Target, a response regulatory domain-containing protein from Bacteria candidate phyla: MSTNSGQRSRMTTSAQRIPHLADLRGYTILVLEDDPDTLELLRAILNACGARVLLADTTHHARGYLHTLRPDLVVSDLALPSEDGLAFVRWLRGHRDPDVARIPVVAVTAFYEDYPPTRATDFAAYFRKPIPIDGFCRTVADLLRERV

Starting design, a 63-residue minibinder with three helices: MSIYAYLQWLMVYRLAQARSPEEARRAVREVRKLYRAYGGDDDEEFEEMVRLARRLARKWRRR

Co-folded model of the target and the binder:
Amino acid sequence: MSTNSGQRSRMTTSAQRIPHLADLRGYTILVLEDDPDTLELLRAILNACGARVLLADTTHHARGYLHTLRPDLVVSDLALPSEDGLAFVRWLRGHRDPDVARIPVVAVTAFYEDYPPTRATDFAAYFRKPIPIDGFCRTVADLLRERV
Amino acid sequence: MSIYAYLQWLMVYRLAQARSPEEARRAVREVRKLYRAYGGDDDEEFEEMVRLARRLARKWRRR
Repeated sequence: MSTNSGQRSRMTTSAQRIPHLADLRGYTILVLEDDPDTLELLRAILNACGARVLLADTTHHARGYLHTLRPDLVVSDLALPSEDGLAFVRWLRGHRDPDVARIPVVAVTAFYEDYPPTRATDFAAYFRKPIPIDGFCRTVADLLRERV
Repeated sequence: MSIYAYLQWLMVYRLAQARSPEEARRAVREVRKLYRAYGGDDDEEFEEMVRLARRLARKWRRR
């Protein structure tokens, strides 16, 4: 209780039971995904775990956040409609600030055959859509704890 | 925390995994039971969840 305020892993105030997903409080996560429905679903789940979520639907928008903010982790869809799916990750890894260049990236895609893991260097984790919620949230939490 | 977001994701996941219309119908029935168990009683809300989940499942399936 005292180390974690005692309420982070508790259910809400109603009689409902909500499965424990992960505790992401204190972390900021950038989500890069062009589909607005998927983007909102990712935001809602990560928010429900306590994370602050930054939403980007283009690599330009995602890079814009990194001028003033430093997310702790990036969730990136690789299949963006008018862009090289790895362009953002390569840009990030080439960043002059090592704290930015080392930000862990969790890759997602429905187009697995176009972005096989052996061709995508330096991803901290890789998910093929459909994304299993428990594994996804747990992986994100583990990566955030290891980074520190 | 919104139980709606959890149930929405679960339905999308199950529908994207379904290999047959029967598996898809079973997935919707199971999520409806959870929705009701968590106090959901709004049929229009649940129908919206199903419509969104079907749309997302089509987008989340492999090519």

The site combines a helical face of the target (Asp37, Thr38, Leu41, Ala44, Ile45), the stretch from Lys129 to Ile133, and a loop around Ile18. Binder helix 1 lies across its hydrophobic part, helix 3 meets the acidic edge at target Asp35 and Asp37, and helix 2 reaches the Ile18 loop. All structures and binding effects here are computed, not measured.

Every mutation is in the binder. Each design is built on and compared with the reference, meaning the best design so far.

## Design 1

In silico, the affinity of p.Ala16Ile/p.Lys59Arg/p.Trp60Leu falls far below that of the starting design. No reliable pose emerges, so only the old contacts can be read. Binder Ala16 rests on target Pro130, and Lys59 forms salt bridges with target Asp35 and Asp37. Binder Trp60 hydrogen-bonds to target Thr38 and lies against Leu41 and Lys129 through Ile131. Leucine is smaller and has no side-chain donor, a plausible cost, though any of the three mutations could contribute.

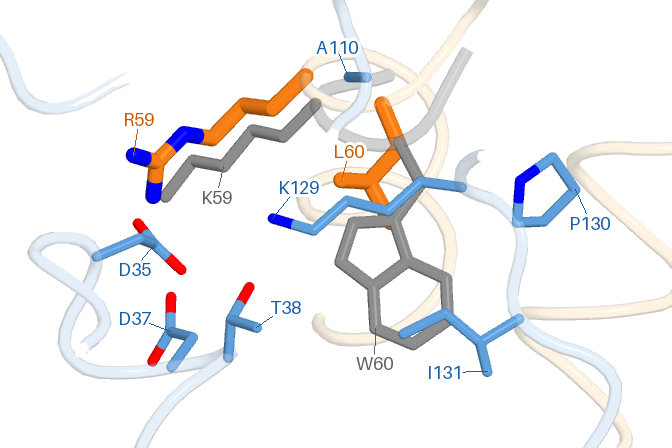
p.Trp60Leu and p.Lys59Arg laid onto the earlier pose near target Asp35, Asp37, Thr38 and Pro130, with old side chains gray, new ones orange and target residues blue. These views use one predicted model apiece and draw its polar contacts as dashes; the description keeps to bonds found in a majority of the models.

## Design 2

The p.Gln17Leu/p.Leu52Phe variant is predicted to gain affinity for the target. On helix 1, Leu17 keeps the glutamine's contact with target Pro130 but offers that ring a nonpolar partner. On helix 3, the larger Phe52 retains target Asp37 and also reaches Leu41. Better hydrophobic burial may explain the gain, although the pose shifts and neither mutation is tested alone. This design becomes the reference.

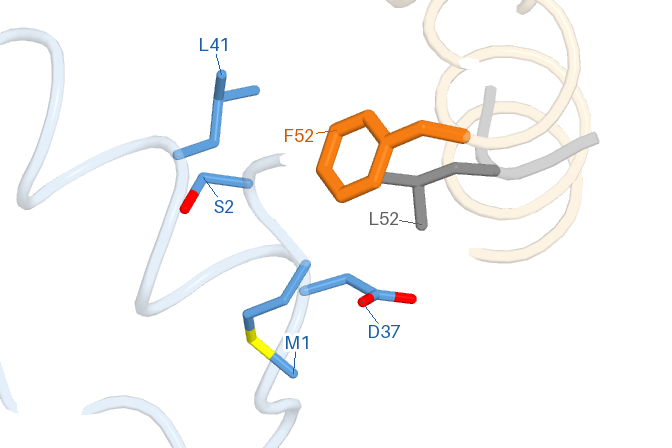
p.Leu52Phe with target Asp37 and Leu41.

## Design 3

The p.Ile3Phe/p.Trp60Phe variant is expected to bind much more weakly than the reference. The pose shifts, and Phe3 on helix 1 keeps target Ile18 while trading Met11 for Gln16. Phe60 holds target Lys129 and Pro130 but loses Leu41, Ile131 and the Thr38 hydrogen bond. A phenyl ring apparently cannot supply the reach or the NH of tryptophan, though Phe3 may share the cost.

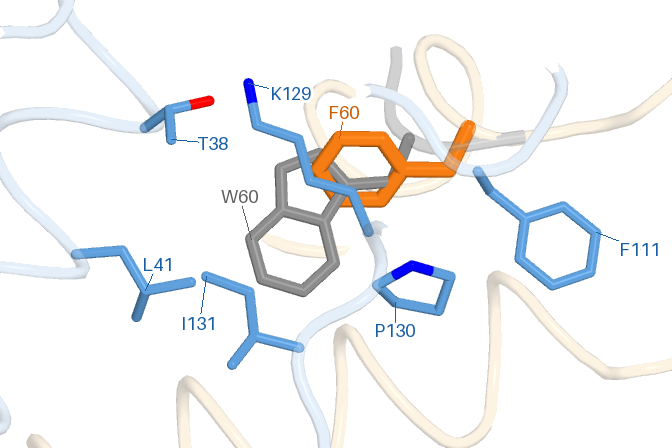
p.Trp60Phe with target Thr38, Leu41 and Lys129 through Ile131.

## Design 4

The p.Tyr13Arg/p.Glu45Gln/p.Arg62Asn mutant looks like a big step backward in predicted binding. Binder Tyr13, on helix 1, covers target Pro130, Ile131 and Pro132, whereas arginine reaches only the prolines. An aromatic face probably suits this nonpolar stretch better than a flexible, charged chain. The other two mutations remove only glancing contacts, and binder Arg63 picks up target Phe111.

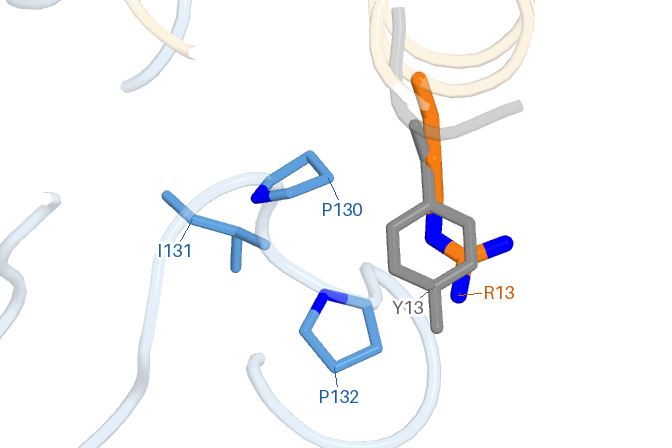
p.Tyr13Arg with target Pro130, Ile131 and Pro132.

## Design 5

If p.Ile3Leu/p.Asp41Gln/p.Lys59Tyr goes ahead, the reference is expected to remain by far the better binder. Leu3 keeps target Met11 and Ile18, and Gln41, in the loop after helix 2, grazes target Arg10 as the aspartate does. The clearest change is on helix 3, where Tyr59 still meets target Asp35 but cannot form either salt bridge. Losing a positive charge beside two aspartates is the likeliest explanation.

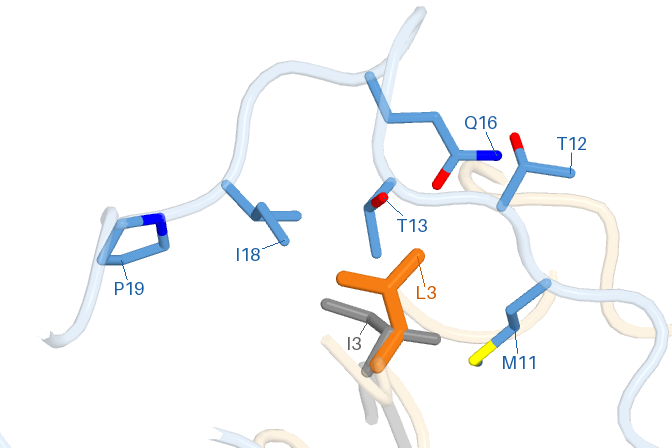
p.Ile3Leu with target Met11, Gln16 and Ile18.

## Design 6

Relative to the reference, p.Leu56Ile is predicted to bind better. This helix 3 position keeps target Asp37 and Leu41 and gives up Thr38. The gain belongs to this one mutation, yet the contacts do not explain it. The β-branched side chain may simply fit the space better. Ile56 is carried into the new reference.

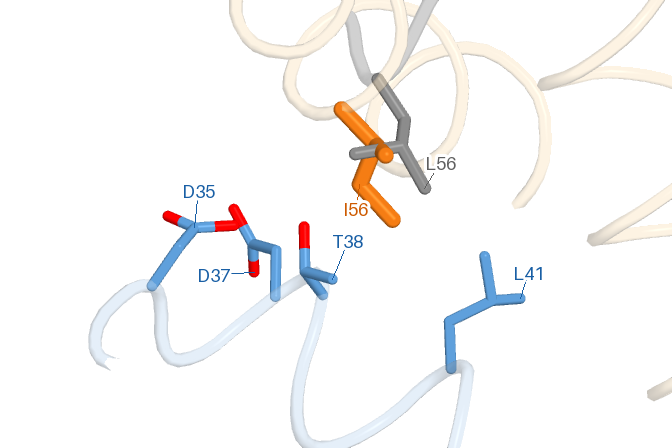
p.Leu56Ile with target Asp35, Asp37, Thr38 and Leu41.

## Design 7

In silico, the affinity of p.Tyr38Leu/p.Trp60Asp/p.Arg63Ala declines steeply. Binder Tyr38, on helix 2, lies along target Gln16 through Ile18 and hydrogen-bonds to the Arg17 backbone, while leucine merely brushes target Met11. Asp60 retains only target Lys129 and Pro130, and puts a negative charge in a largely nonpolar spot. Position 63 has no lasting contact either way. Binder Met1 and Val12 also lose target Leu21 and Leu41, respectively, so the damage is probably spread widely.

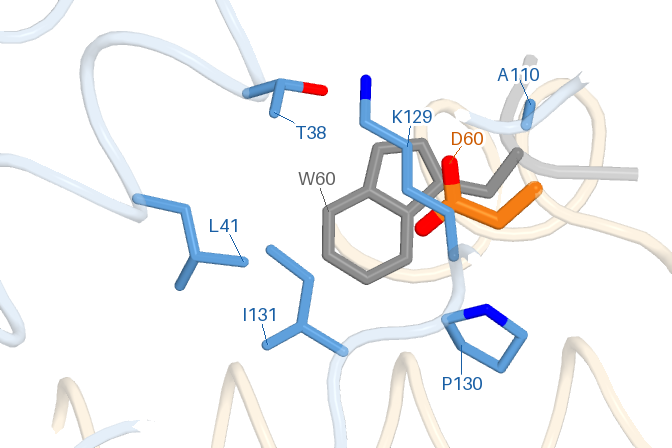
p.Trp60Asp with target Thr38, Leu41 and Lys129 through Ile131.

## Design 8

The p.Ala37Arg variant is expected to keep about the affinity of the reference. On helix 2, the alanine only skims target Gln16, and the arginine finds no stable partner. The position seems too peripheral for added length or charge to matter. The reference is unchanged.

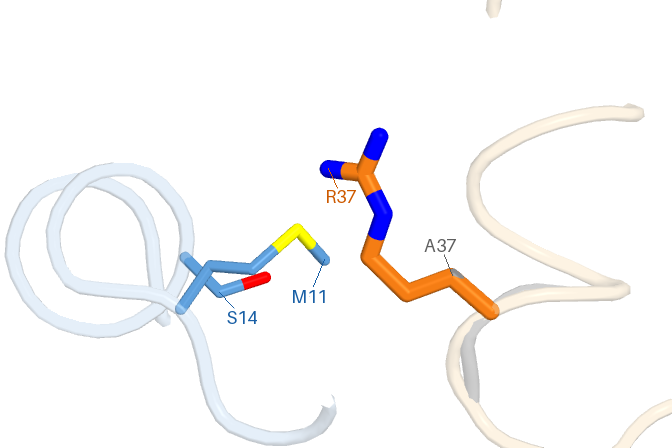
p.Ala37Arg near target Met11 and Ser14, with the old binder laid onto the new pose.

## Design 9

The p.Ala5Met/p.Asp41Trp variant is predicted to show far weaker binding than the reference. Binder Ala5, on helix 1, sits against target Ala44 and Ile45. Methionine keeps only Ala44, suggesting that a small side chain nests better here. In this reference, binder Asp41 forms a salt bridge with target Arg8, which tryptophan exchanges for a faint contact with Arg10. Either loss could matter.

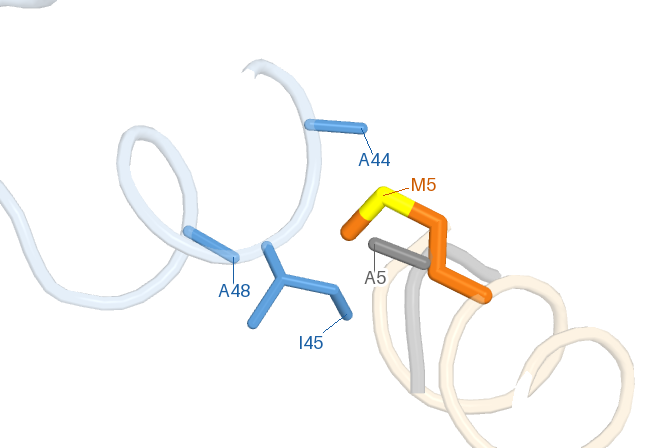
p.Ala5Met with target Ala44, Ile45 and Ala48.

## Design 10

Honestly, the p.Tyr13Arg/p.Asp41Asn/p.Arg63Tyr mutant looks like a major setback in modelled affinity. Arg13 now hydrogen-bonds to the backbone of target Pro130 but again misses Ile131. Neutral Asn41 loses the salt bridge to target Arg8, and position 63 stays free. A new hydrogen bond and a new contact from binder Tyr4 to target Met11 apparently do not offset these losses.

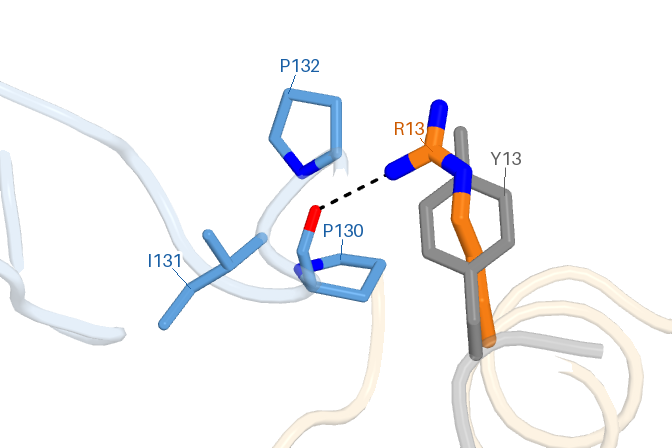
p.Tyr13Arg with target Pro130 through Pro132.

## Design 11

If p.Ala5Trp/p.Tyr13Ala/p.Arg63His goes ahead, the reference is predicted to stay well ahead as a binder. Bulky Trp5 keeps target Ala44 and swaps Ile45 for Leu41, while binder Val12 and Phe52 both lose Leu41, perhaps through crowding. Ala13 is too short for target Ile131 and Pro132 and retains only Pro130. His63 gains target Phe111, and binder Met1 gains target Ile18, Ile45 and Ile133, but these contacts from the chain ends do not seem to compensate.

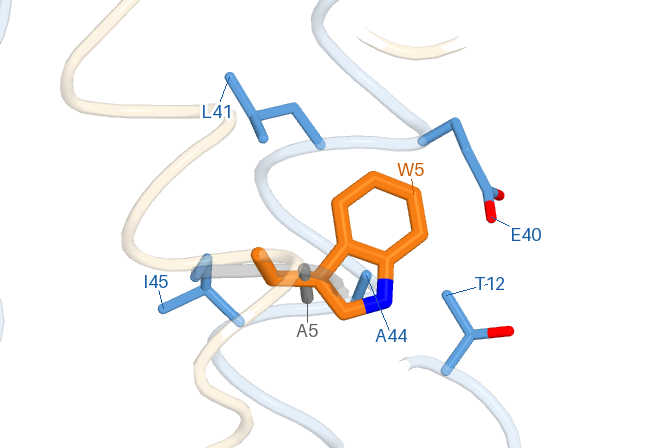
p.Ala5Trp with target Leu41, Ala44 and Ile45.

## Design 12

Relative to the reference, p.Ser2Ala/p.Gln8Ala/p.Ala24Arg is expected to bind better. Ala2 lightly meets target Ile18 and Leu21 as well as Ala48, which the serine already brushes. Ala8 still grazes target Leu41 but leaves Ala44, and Arg24 on helix 2 has no steady partner. Binder Met1 loses target Leu21 and Ala48. These contacts say little about the gain. The two alanines may stabilize helix 1 and remove polar groups from a hydrophobic face. All three mutations join the reference.

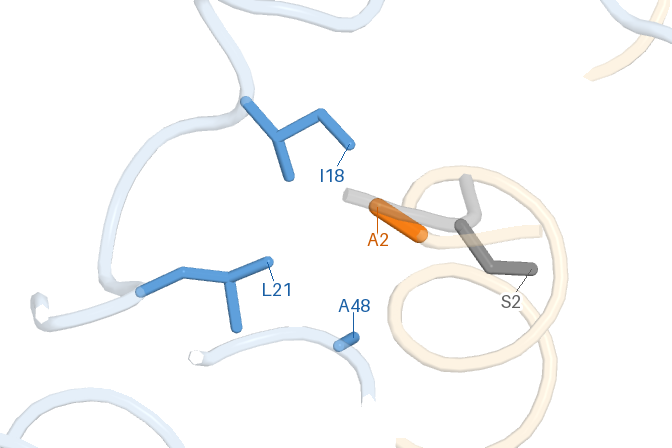
p.Ser2Ala with target Ile18, Leu21 and Ala48.

## Design 13

In silico, the affinity of p.Met1Ser/p.Arg14Lys/p.Ala16Gly is on par with the reference. Positions 1 and 14 have no lasting contact before or after, and Gly16 loosens the contact with target Pro130. Along helix 1, contacts are redistributed: binder Leu10 and Tyr13 gain target Ile133 as Tyr6 loses it, Ala5 leaves target Ile45, and Trp9 trades target Leu41 for Cys137. These changes may roughly cancel, and the reference stands.

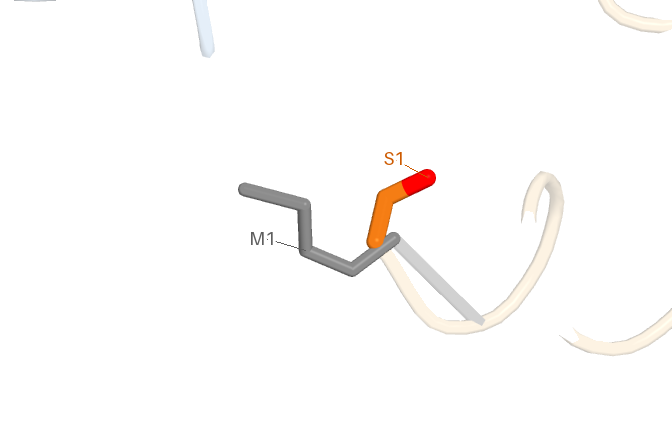
p.Met1Ser, with no target residue close enough to be drawn.

## Design 14

The p.Met1Ser/p.Trp9Gly variant is predicted to keep roughly the affinity of the reference. This is surprising, because binder Trp9 on helix 1 fills a pocket of target Leu41, Leu42, Ile45, Ile131, Ile133 and Phe136 and hydrogen-bonds to the Ile131 backbone. Glycine only skims the rim. Ser1 brushes target Met11 and binder Tyr6 gains target Leu21, which hardly accounts for the tolerance. The mutations are not kept.

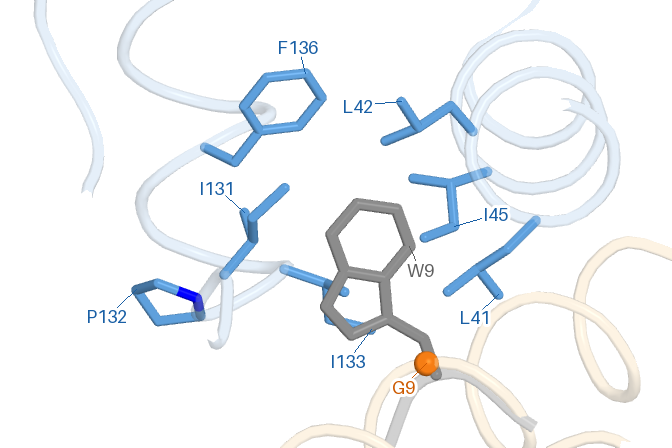
p.Trp9Gly with target Leu41, Leu42, Ile45, Ile131, Ile133 and Phe136.

## Design 15

The p.Glu45Tyr/p.Arg55Tyr variant is expected to bind far less well than the reference. Both positions are on helix 3. Tyr45 loses only a faint contact with target Arg8, while Tyr55 stays against target Asp37 but forfeits the salt bridge. Binder Val12 loses target Leu41 and Phe52 loses target Glu40, although Tyr6 gains target Leu21. As in design 5, removing a positive charge at the acidic edge is the probable cost.

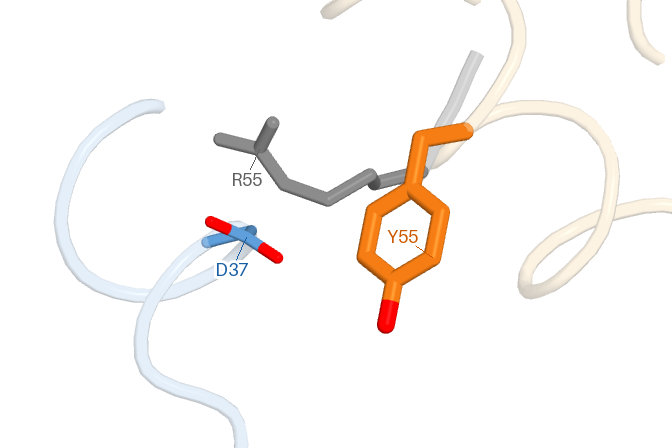
p.Arg55Tyr with target Asp37.

## Design 16

The p.Lys33Arg mutant looks like a wash in predicted binding. Neither side chain at this helix 2 position holds on to the target, and the charge is conserved, so little effect would be expected. The reference keeps its lysine.

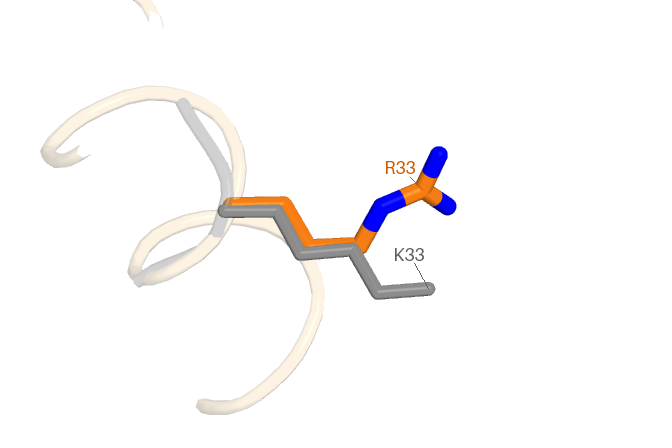
p.Lys33Arg, with no target residue near enough to be drawn.

## Design 17

If p.Trp9Gly/p.Val12Ala/p.Glu45Leu goes ahead, the reference is expected to be about matched as a binder. Gly9 again vacates the pocket, Ala12 loses target Leu41, and Leu45 loses the slight contact with target Arg8. Binder Tyr6 gains a hydrogen bond to target Asp134, but the contacts do not explain why so much lost packing is tolerated. The reference is retained.

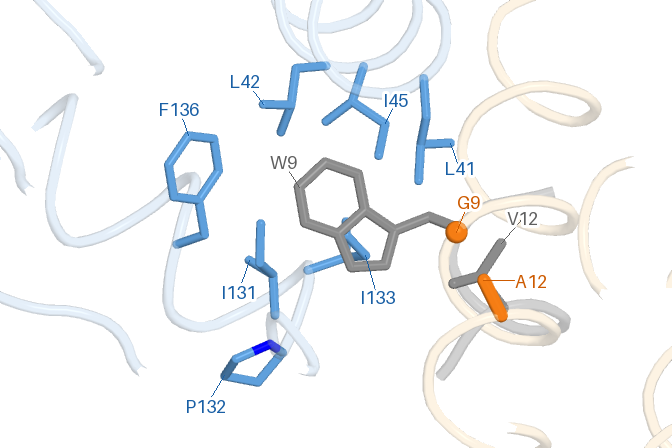
p.Trp9Gly and p.Val12Ala with target Leu41, Ile45, Ile131, Ile133 and Phe136.

## Final design

The best overall is design 12: MAIYAYLAWLMVYRLALARSPEERRRAVREVRKLYRAYGGDDDEEFEEMVRFARRIARKWRRR

It carries p.Ser2Ala/p.Gln8Ala/p.Gln17Leu/p.Ala24Arg/p.Leu52Phe/p.Leu56Ile. Its modelled interface is confident, and it is predicted to bind far better than the starting design.

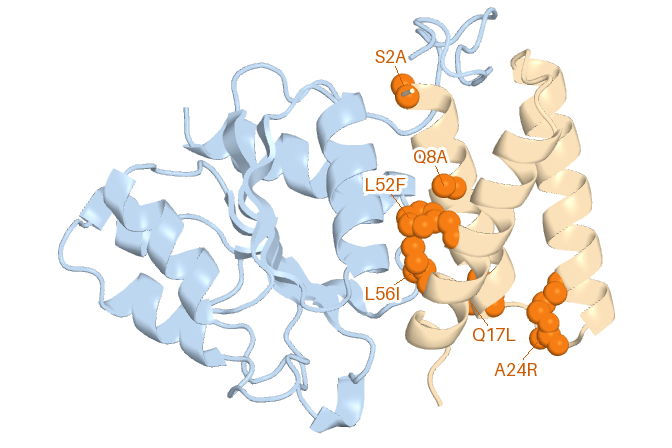
The whole final complex, with the target pale blue, the binder pale orange and side chains that differ from the start as orange spheres.

## What the target wants

The predictions favor a hydrophobic interface flanked by positive charge. On helix 3, they favor Trp60 spanning target Thr38, Leu41 and Lys129 through Ile131, Phe52 and Ile56 against target Asp37 and Leu41, and Arg55 and Lys59 paired with the target's aspartates. On helix 1, they favor a small Ala5 against target Ala44 and Ile45, aromatic Tyr13 over target Pro130 through Pro132, and nonpolar Leu17 beside Pro130. Binder Ile3 and Tyr6 cover the target's Ile18 loop, and the alanines at binder positions 2 and 8 arrive with a predicted gain. Binder Trp9 fills the hydrophobic pocket, yet both designs lacking it hold their predicted affinity, so its importance is unproven.

The predictions argue against replacing binder Trp60, Tyr13 or Asp41, enlarging Ala5, or removing the positive charge at position 55 or 59. Each of these warnings comes from combined mutations, so individual costs remain inferences. Arginine at peripheral binder positions 33 or 37 makes little computed difference.